Substitutions in a minibinder against TatB

The target is preprotein translocase subunit TatB.

Target sequence: MDADLTLDARGLLCPLPVLKLRKRLKSLEIGQVLELWADDPAAVIDVQHYCTESGHDFLGMDEQDGYTAYRVRKAG

Starting binder sequence: HISPAARKALDDAVAGLRANEKIIDHFLKDDSDAGEGVLNNIEKGIAEAAKGMSIDELRRFKVLLVGELRSPAIARAVDAFASILLQRKINQ

All structures and outcomes here are computed predictions, not laboratory measurements.

1. Q: What does p.Phe81Trp do in the binder's helix 4? A: It comes out far behind the starting design in the prediction. Phe81 rests against TatB Leu13 and Cys14, whereas the variant cannot be placed reliably. The larger indole may not fit beside this target loop.

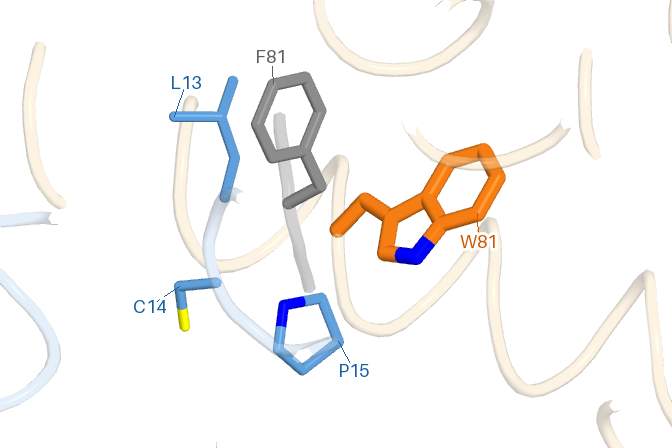
Binder substitution p.Phe81Trp, with the old side chain gray, the new one orange, and TatB Leu13, Cys14 and Pro15 blue. Only one of the repeated predictions is pictured each time, with dashes for its possible hydrogen bonds; only those that persist from model to model count as bonds in the text.

2. Q: How does p.Asn40Thr, in helix 2, fare? A: It falls far behind. Asn40 hydrogen-bonds to the backbone of TatB Gly11 and Leu13 and touches Leu12 and Leu16. The variant's binding mode is uncertain, but threonine is probably too short to replace those bonds.

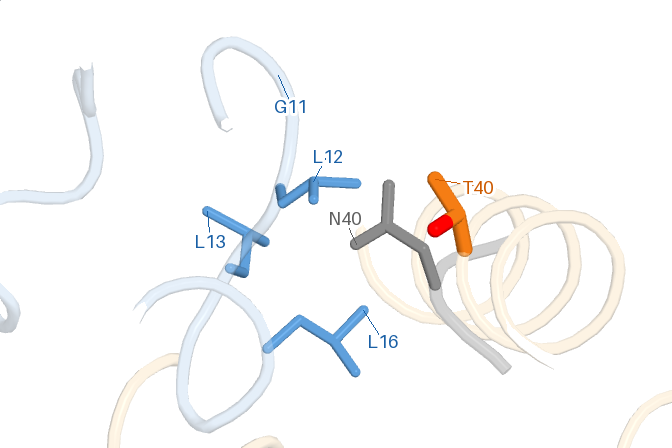
p.Asn40Thr beside TatB Gly11, Leu12, Leu13 and Leu16.

3. Q: What about p.Asp30Gln/p.Ser32Lys/p.Phe81Met/p.Arg88Lys, spanning the loop after helix 1 and helix 4? A: The prediction puts it far behind, with no dependable complex. Asp30 normally pairs with TatB Arg22 and Lys26, and Arg88 with TatB Asp40. A more positive loop may repel the target's basic helix, though no substitution is tested separately.

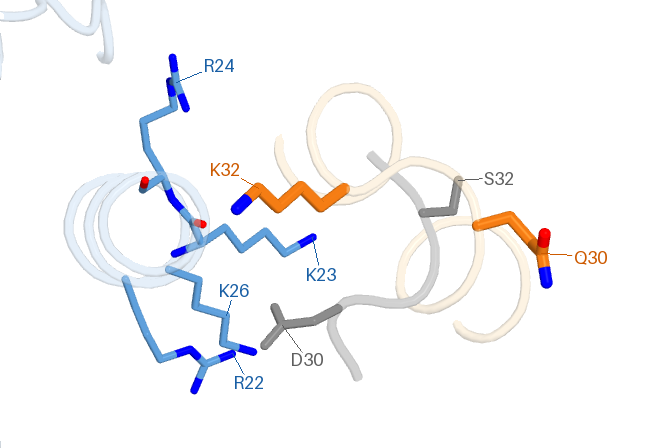
p.Asp30Gln/p.Ser32Lys laid onto the incumbent's pose, near TatB Arg22, Lys23 and Lys26.

4. Q: Does p.Leu39Ala in helix 2 matter? A: Yes, it comes out far behind and has no clear placement. Leu39 only grazes TatB Leu16, so the contacts do not explain the size of the drop.

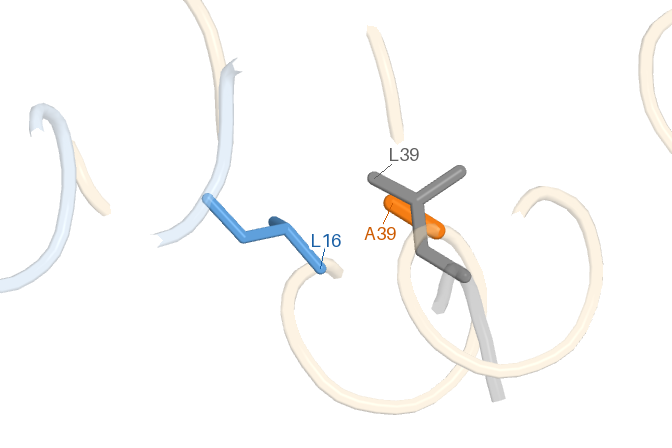
p.Leu39Ala beside TatB Leu16.

5. Q: Where does p.Leu39Met/p.Asn40His/p.Lys44Glu/p.Arg88Lys, in helices 2 and 4, land? A: Far behind, without a trustworthy arrangement. It replaces both Asn40 and Lys44, which hydrogen-bond to the backbone of TatB Gly11. Losing those bonds is a plausible cause, but the four effects cannot be separated.

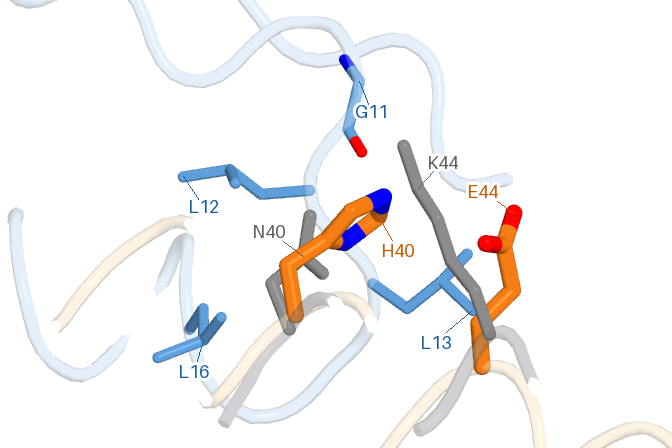
p.Asn40His/p.Lys44Glu with TatB Gly11, Leu12, Leu13 and Leu16.

6. Q: What follows from p.Glu36Trp in helix 2? A: The variant comes out behind, and its docking is unresolved. Glu36 lies against TatB Leu12 and Leu16 and forms a salt bridge with Lys20. Tryptophan offers hydrophobic surface, which apparently does not make up for the lost charge.

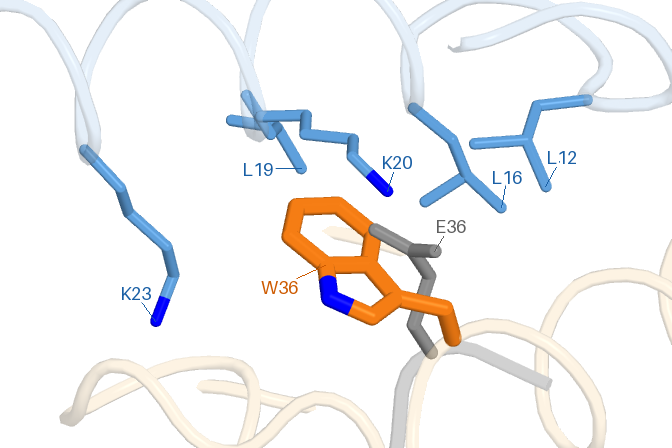
p.Glu36Trp among TatB Leu12, Leu16 and Lys20.

7. Q: How does p.Ile84Ser in helix 4 compare? A: It comes out far ahead and becomes the incumbent. Serine still touches TatB Cys14. Ala77 now meets TatB Pro15 and Arg88 meets TatB Pro41, while Asp30 stops packing against TatB Lys23. The smaller side chain may let helix 4 settle closer.

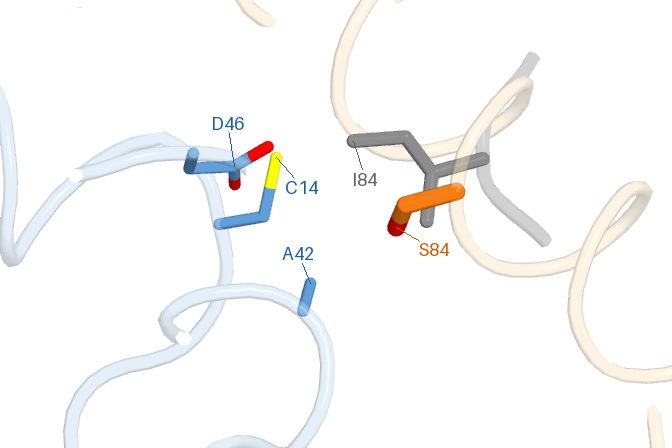
p.Ile84Ser with TatB Cys14, Ala42 and Asp46.

8. Q: What does p.Ala77Tyr do in helix 4? A: It drops far behind the incumbent. Ala77 sits against TatB Pro15, where a bulky ring probably lacks room, although the modelled complex is too uncertain to show this.

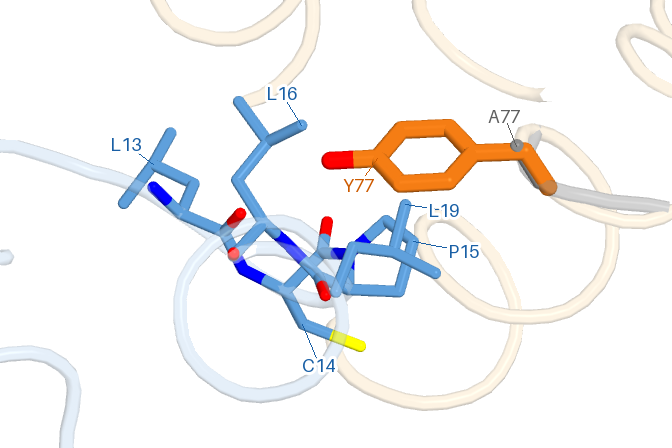
p.Ala77Tyr laid onto the incumbent's pose, around TatB Pro15 and its neighbours.

9. Q: And p.Asn40Ile in helix 2? A: This lands far behind, with no convincing fit. Isoleucine's side chain cannot make asparagine's hydrogen bonds to the TatB Gly11 and Leu13 backbone, which likely accounts for the loss.

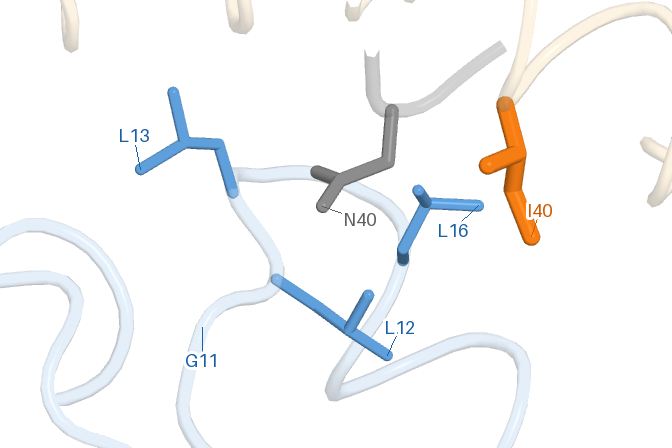
p.Asn40Ile facing TatB Gly11, Leu12, Leu13 and Leu16.

10. Q: How does p.Asp30Asn/p.Glu36Asp/p.Lys44Gly/p.Ser84Arg fare, across the loop and helices 2 and 4? A: It finishes far behind, its position unsettled. It neutralizes the partner of TatB Lys26, shortens that of Lys20, removes a side chain bonded to Gly11 and adds bulk beside Cys14. Any of these could contribute.

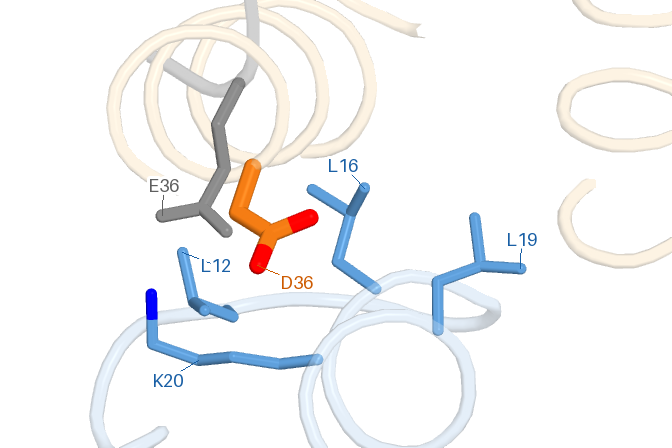
p.Glu36Asp laid onto the incumbent's pose, near TatB Leu12, Leu16 and Lys20.

11. Q: What happens with p.Asn40Tyr in helix 2? A: The prediction places it far behind. Tyrosine still touches TatB Leu12 and Leu16, but the hydrogen bonds from binder positions 40 and 44 to the target backbone disappear. New backbone hydrogen bonds linking Phe27 and Leu28 to TatB Arg22 evidently do not compensate.

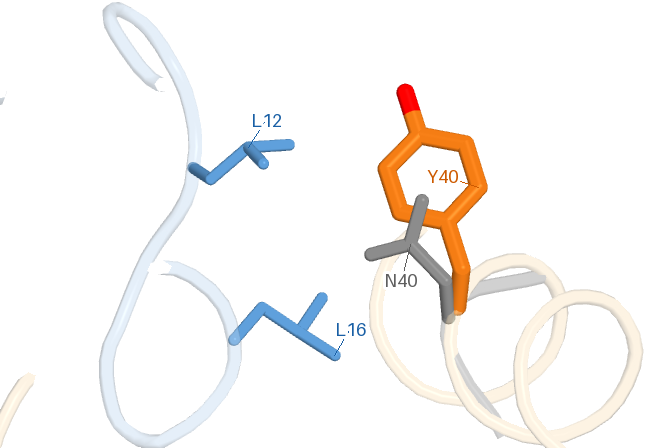
p.Asn40Tyr by TatB Leu12 and Leu16, with the old binder laid onto the new pose.

12. Q: Where does p.Phe27Tyr, in helix 1, land? A: Ahead, making it the new incumbent. The ring keeps TatB Leu16 and adds Leu19 and Lys23, with a backbone hydrogen bond to the latter. Binder Leu28 and Ser32 gain backbone hydrogen bonds too. Closer engagement of the target helix seems to outweigh losing Lys44's bond to TatB Gly11.

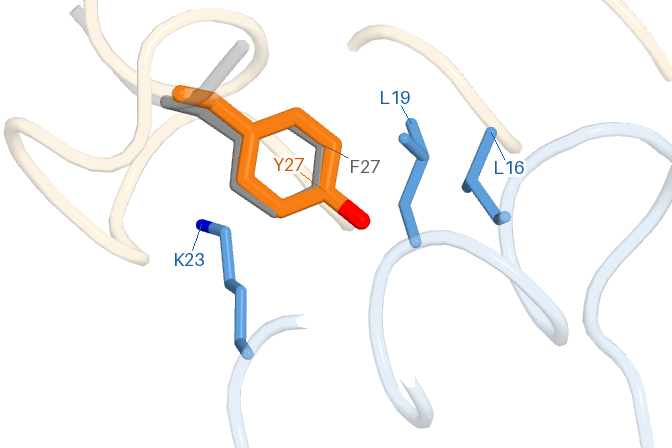
p.Phe27Tyr with TatB Leu16, Leu19 and Lys23.

13. Q: What about p.Asn40Phe in helix 2? A: It comes out far behind. The ring contacts TatB Leu12 and Leu16 but makes neither backbone hydrogen bond. The binder shifts, and Tyr27 leaves TatB Leu16 and Lys23, suggesting that Asn40 helps position the whole interface.

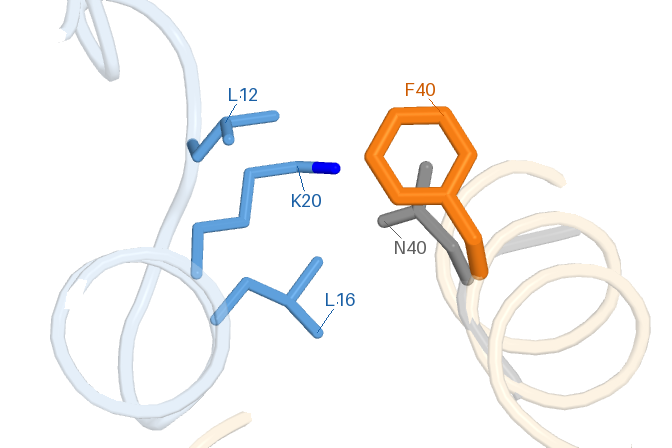
p.Asn40Phe near TatB Leu12, Leu16 and Lys20, with the old binder laid onto the new pose.

14. Q: How does the loop substitution p.Asp30Thr compare? A: It moves ahead and is carried forward. Aspartate's salt bridges with TatB Arg22, Lys23 and Lys26 give way to a backbone hydrogen bond with Lys23. Asp31 now pairs with TatB Lys26 and Asp33 with TatB Lys20, so neighbouring acids may serve this basic patch better.

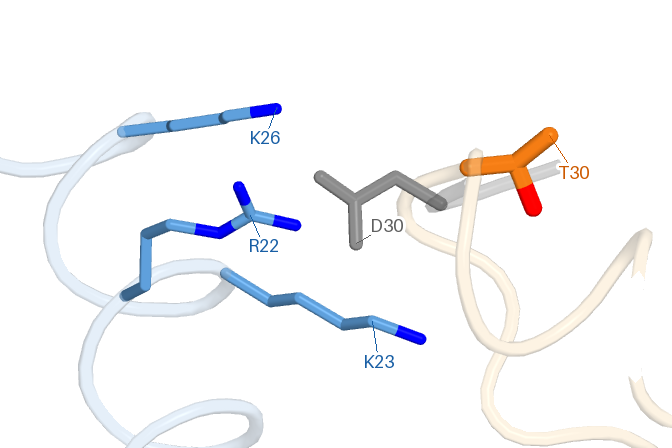
p.Asp30Thr beside TatB Arg22, Lys23 and Lys26.

15. Q: Does p.Ser32Gln in the same loop matter? A: It comes out about level, and the incumbent stays. Both residues make a backbone hydrogen bond with TatB Lys23, which presumably depends little on this side chain.

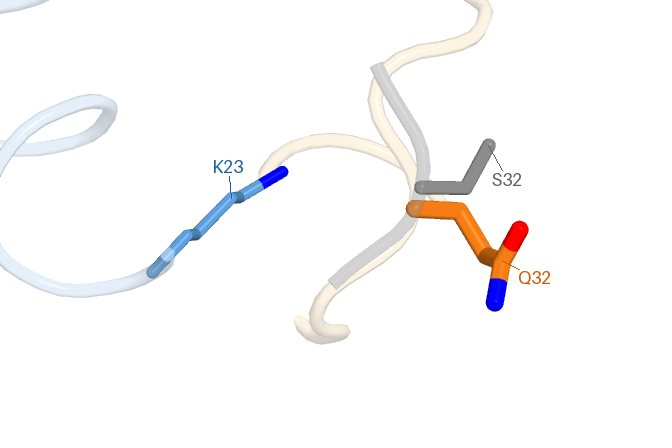
p.Ser32Gln beside TatB Lys23.

16. Q: What follows from p.Glu43Phe/p.Ala47Glu/p.Ala77Thr/p.Phe81His, in helices 2 and 4? A: The variant comes out ahead and takes over as incumbent. Phe43 lies against TatB Leu13, Pro15 and Leu16, a hydrophobic patch that glutamate only skims. Glu47 reaches TatB Leu13, and Thr77 keeps TatB Pro15, now joined by binder Ala80. His81 retains TatB Leu13 and adds a hydrogen bond to the Cys14 backbone. Both packing and polar bonding may help, but the gain belongs to the set.

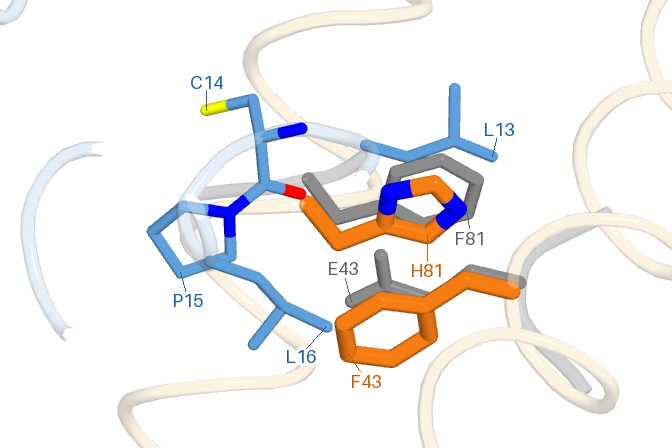
p.Glu43Phe/p.Phe81His with TatB Leu13, Cys14, Pro15 and Leu16.

17. Q: What does p.Ser84Ala do in helix 4? A: It roughly ties, so serine remains. Either residue touches TatB Cys14, suggesting that small size matters more here than the hydroxyl.

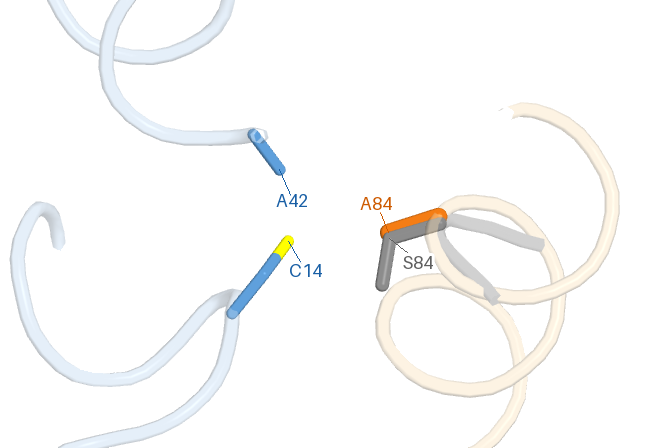
p.Ser84Ala near TatB Cys14 and Ala42.

18. Q: How does p.Asn40Met in helix 2 fare? A: It falls far behind. Methionine gives up asparagine's contacts and touches TatB Lys20 instead, while the binder moves and Tyr27 loses TatB Leu16 and Lys23. Flexibility appears to be no substitute for the amide.

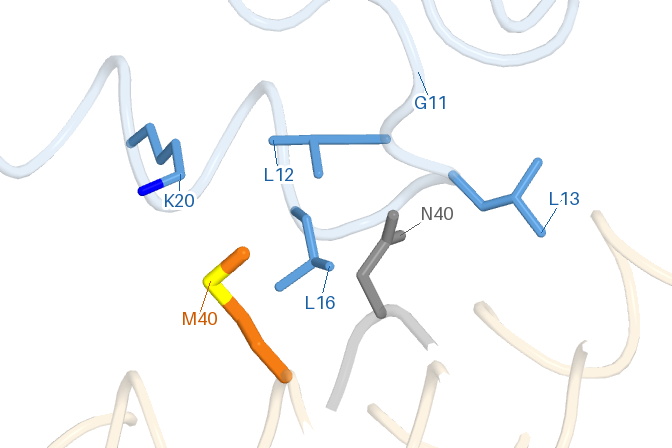
p.Asn40Met with TatB Gly11, Leu13, Leu16 and Lys20.

19. Q: What happens with p.Asp33Gln/p.Asn40Leu/p.Phe43Tyr/p.Ser84Ile, across the loop and helices 2 and 4? A: It comes out far behind, with no reliable geometry. It removes the charge facing TatB Lys20 and Lys23 and adds a hydroxyl at the hydrophobic patch. Earlier variants make losing Asn40 and restoring Ile84 likely contributors, though neither is isolated here.

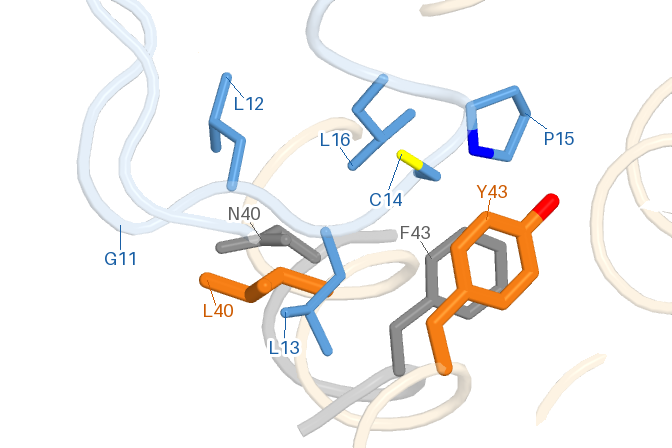
p.Asn40Leu/p.Phe43Tyr along TatB Gly11 through Leu16.

The best design is variant 16, which carries p.Phe27Tyr/p.Asp30Thr/p.Glu43Phe/p.Ala47Glu/p.Ala77Thr/p.Phe81His/p.Ile84Ser. It comes out far ahead of the start, with a confidently predicted interface.

Final binder sequence: HISPAARKALDDAVAGLRANEKIIDHYLKTDSDAGEGVLNNIFKGIEEAAKGMSIDELRRFKVLLVGELRSPAIARTVDAHASSLLQRKINQ

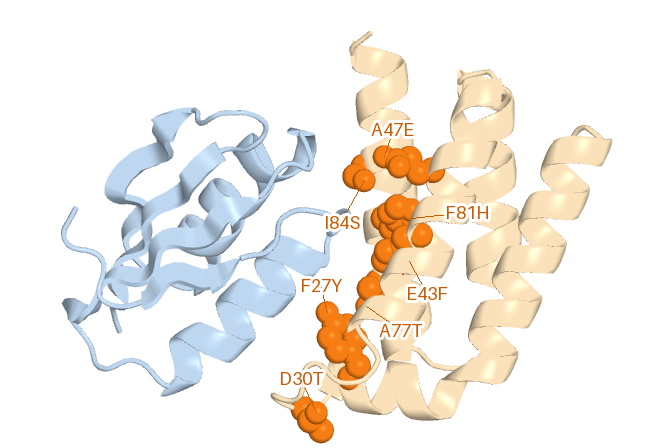
The final complex, with TatB pale blue, the binder pale orange and side chains that differ from the start as orange spheres.

The predictions favor a binder that grips TatB from Gly11 to Leu16 through both backbone hydrogen bonds and hydrophobic packing. Binder Asn40 is central, since every replacement tried falls far behind. Around it, Phe43, Glu47, Thr77 and His81 work as a group to cover TatB Leu13 to Leu16. Binder position 84 should be small, serine or alanine, and Leu39 is worth keeping despite its marginal contact.

Along the target's basic helix, the predictions favor binder Tyr27 for packing, Thr30 in the loop, and acids at 31, 33 and 36 to meet TatB Lys20, Lys23 and Lys26. They disfavor tryptophan at binder position 36 or 81, tyrosine at 77, isoleucine at 84, and trading the amide at 40 for hydrophobic bulk.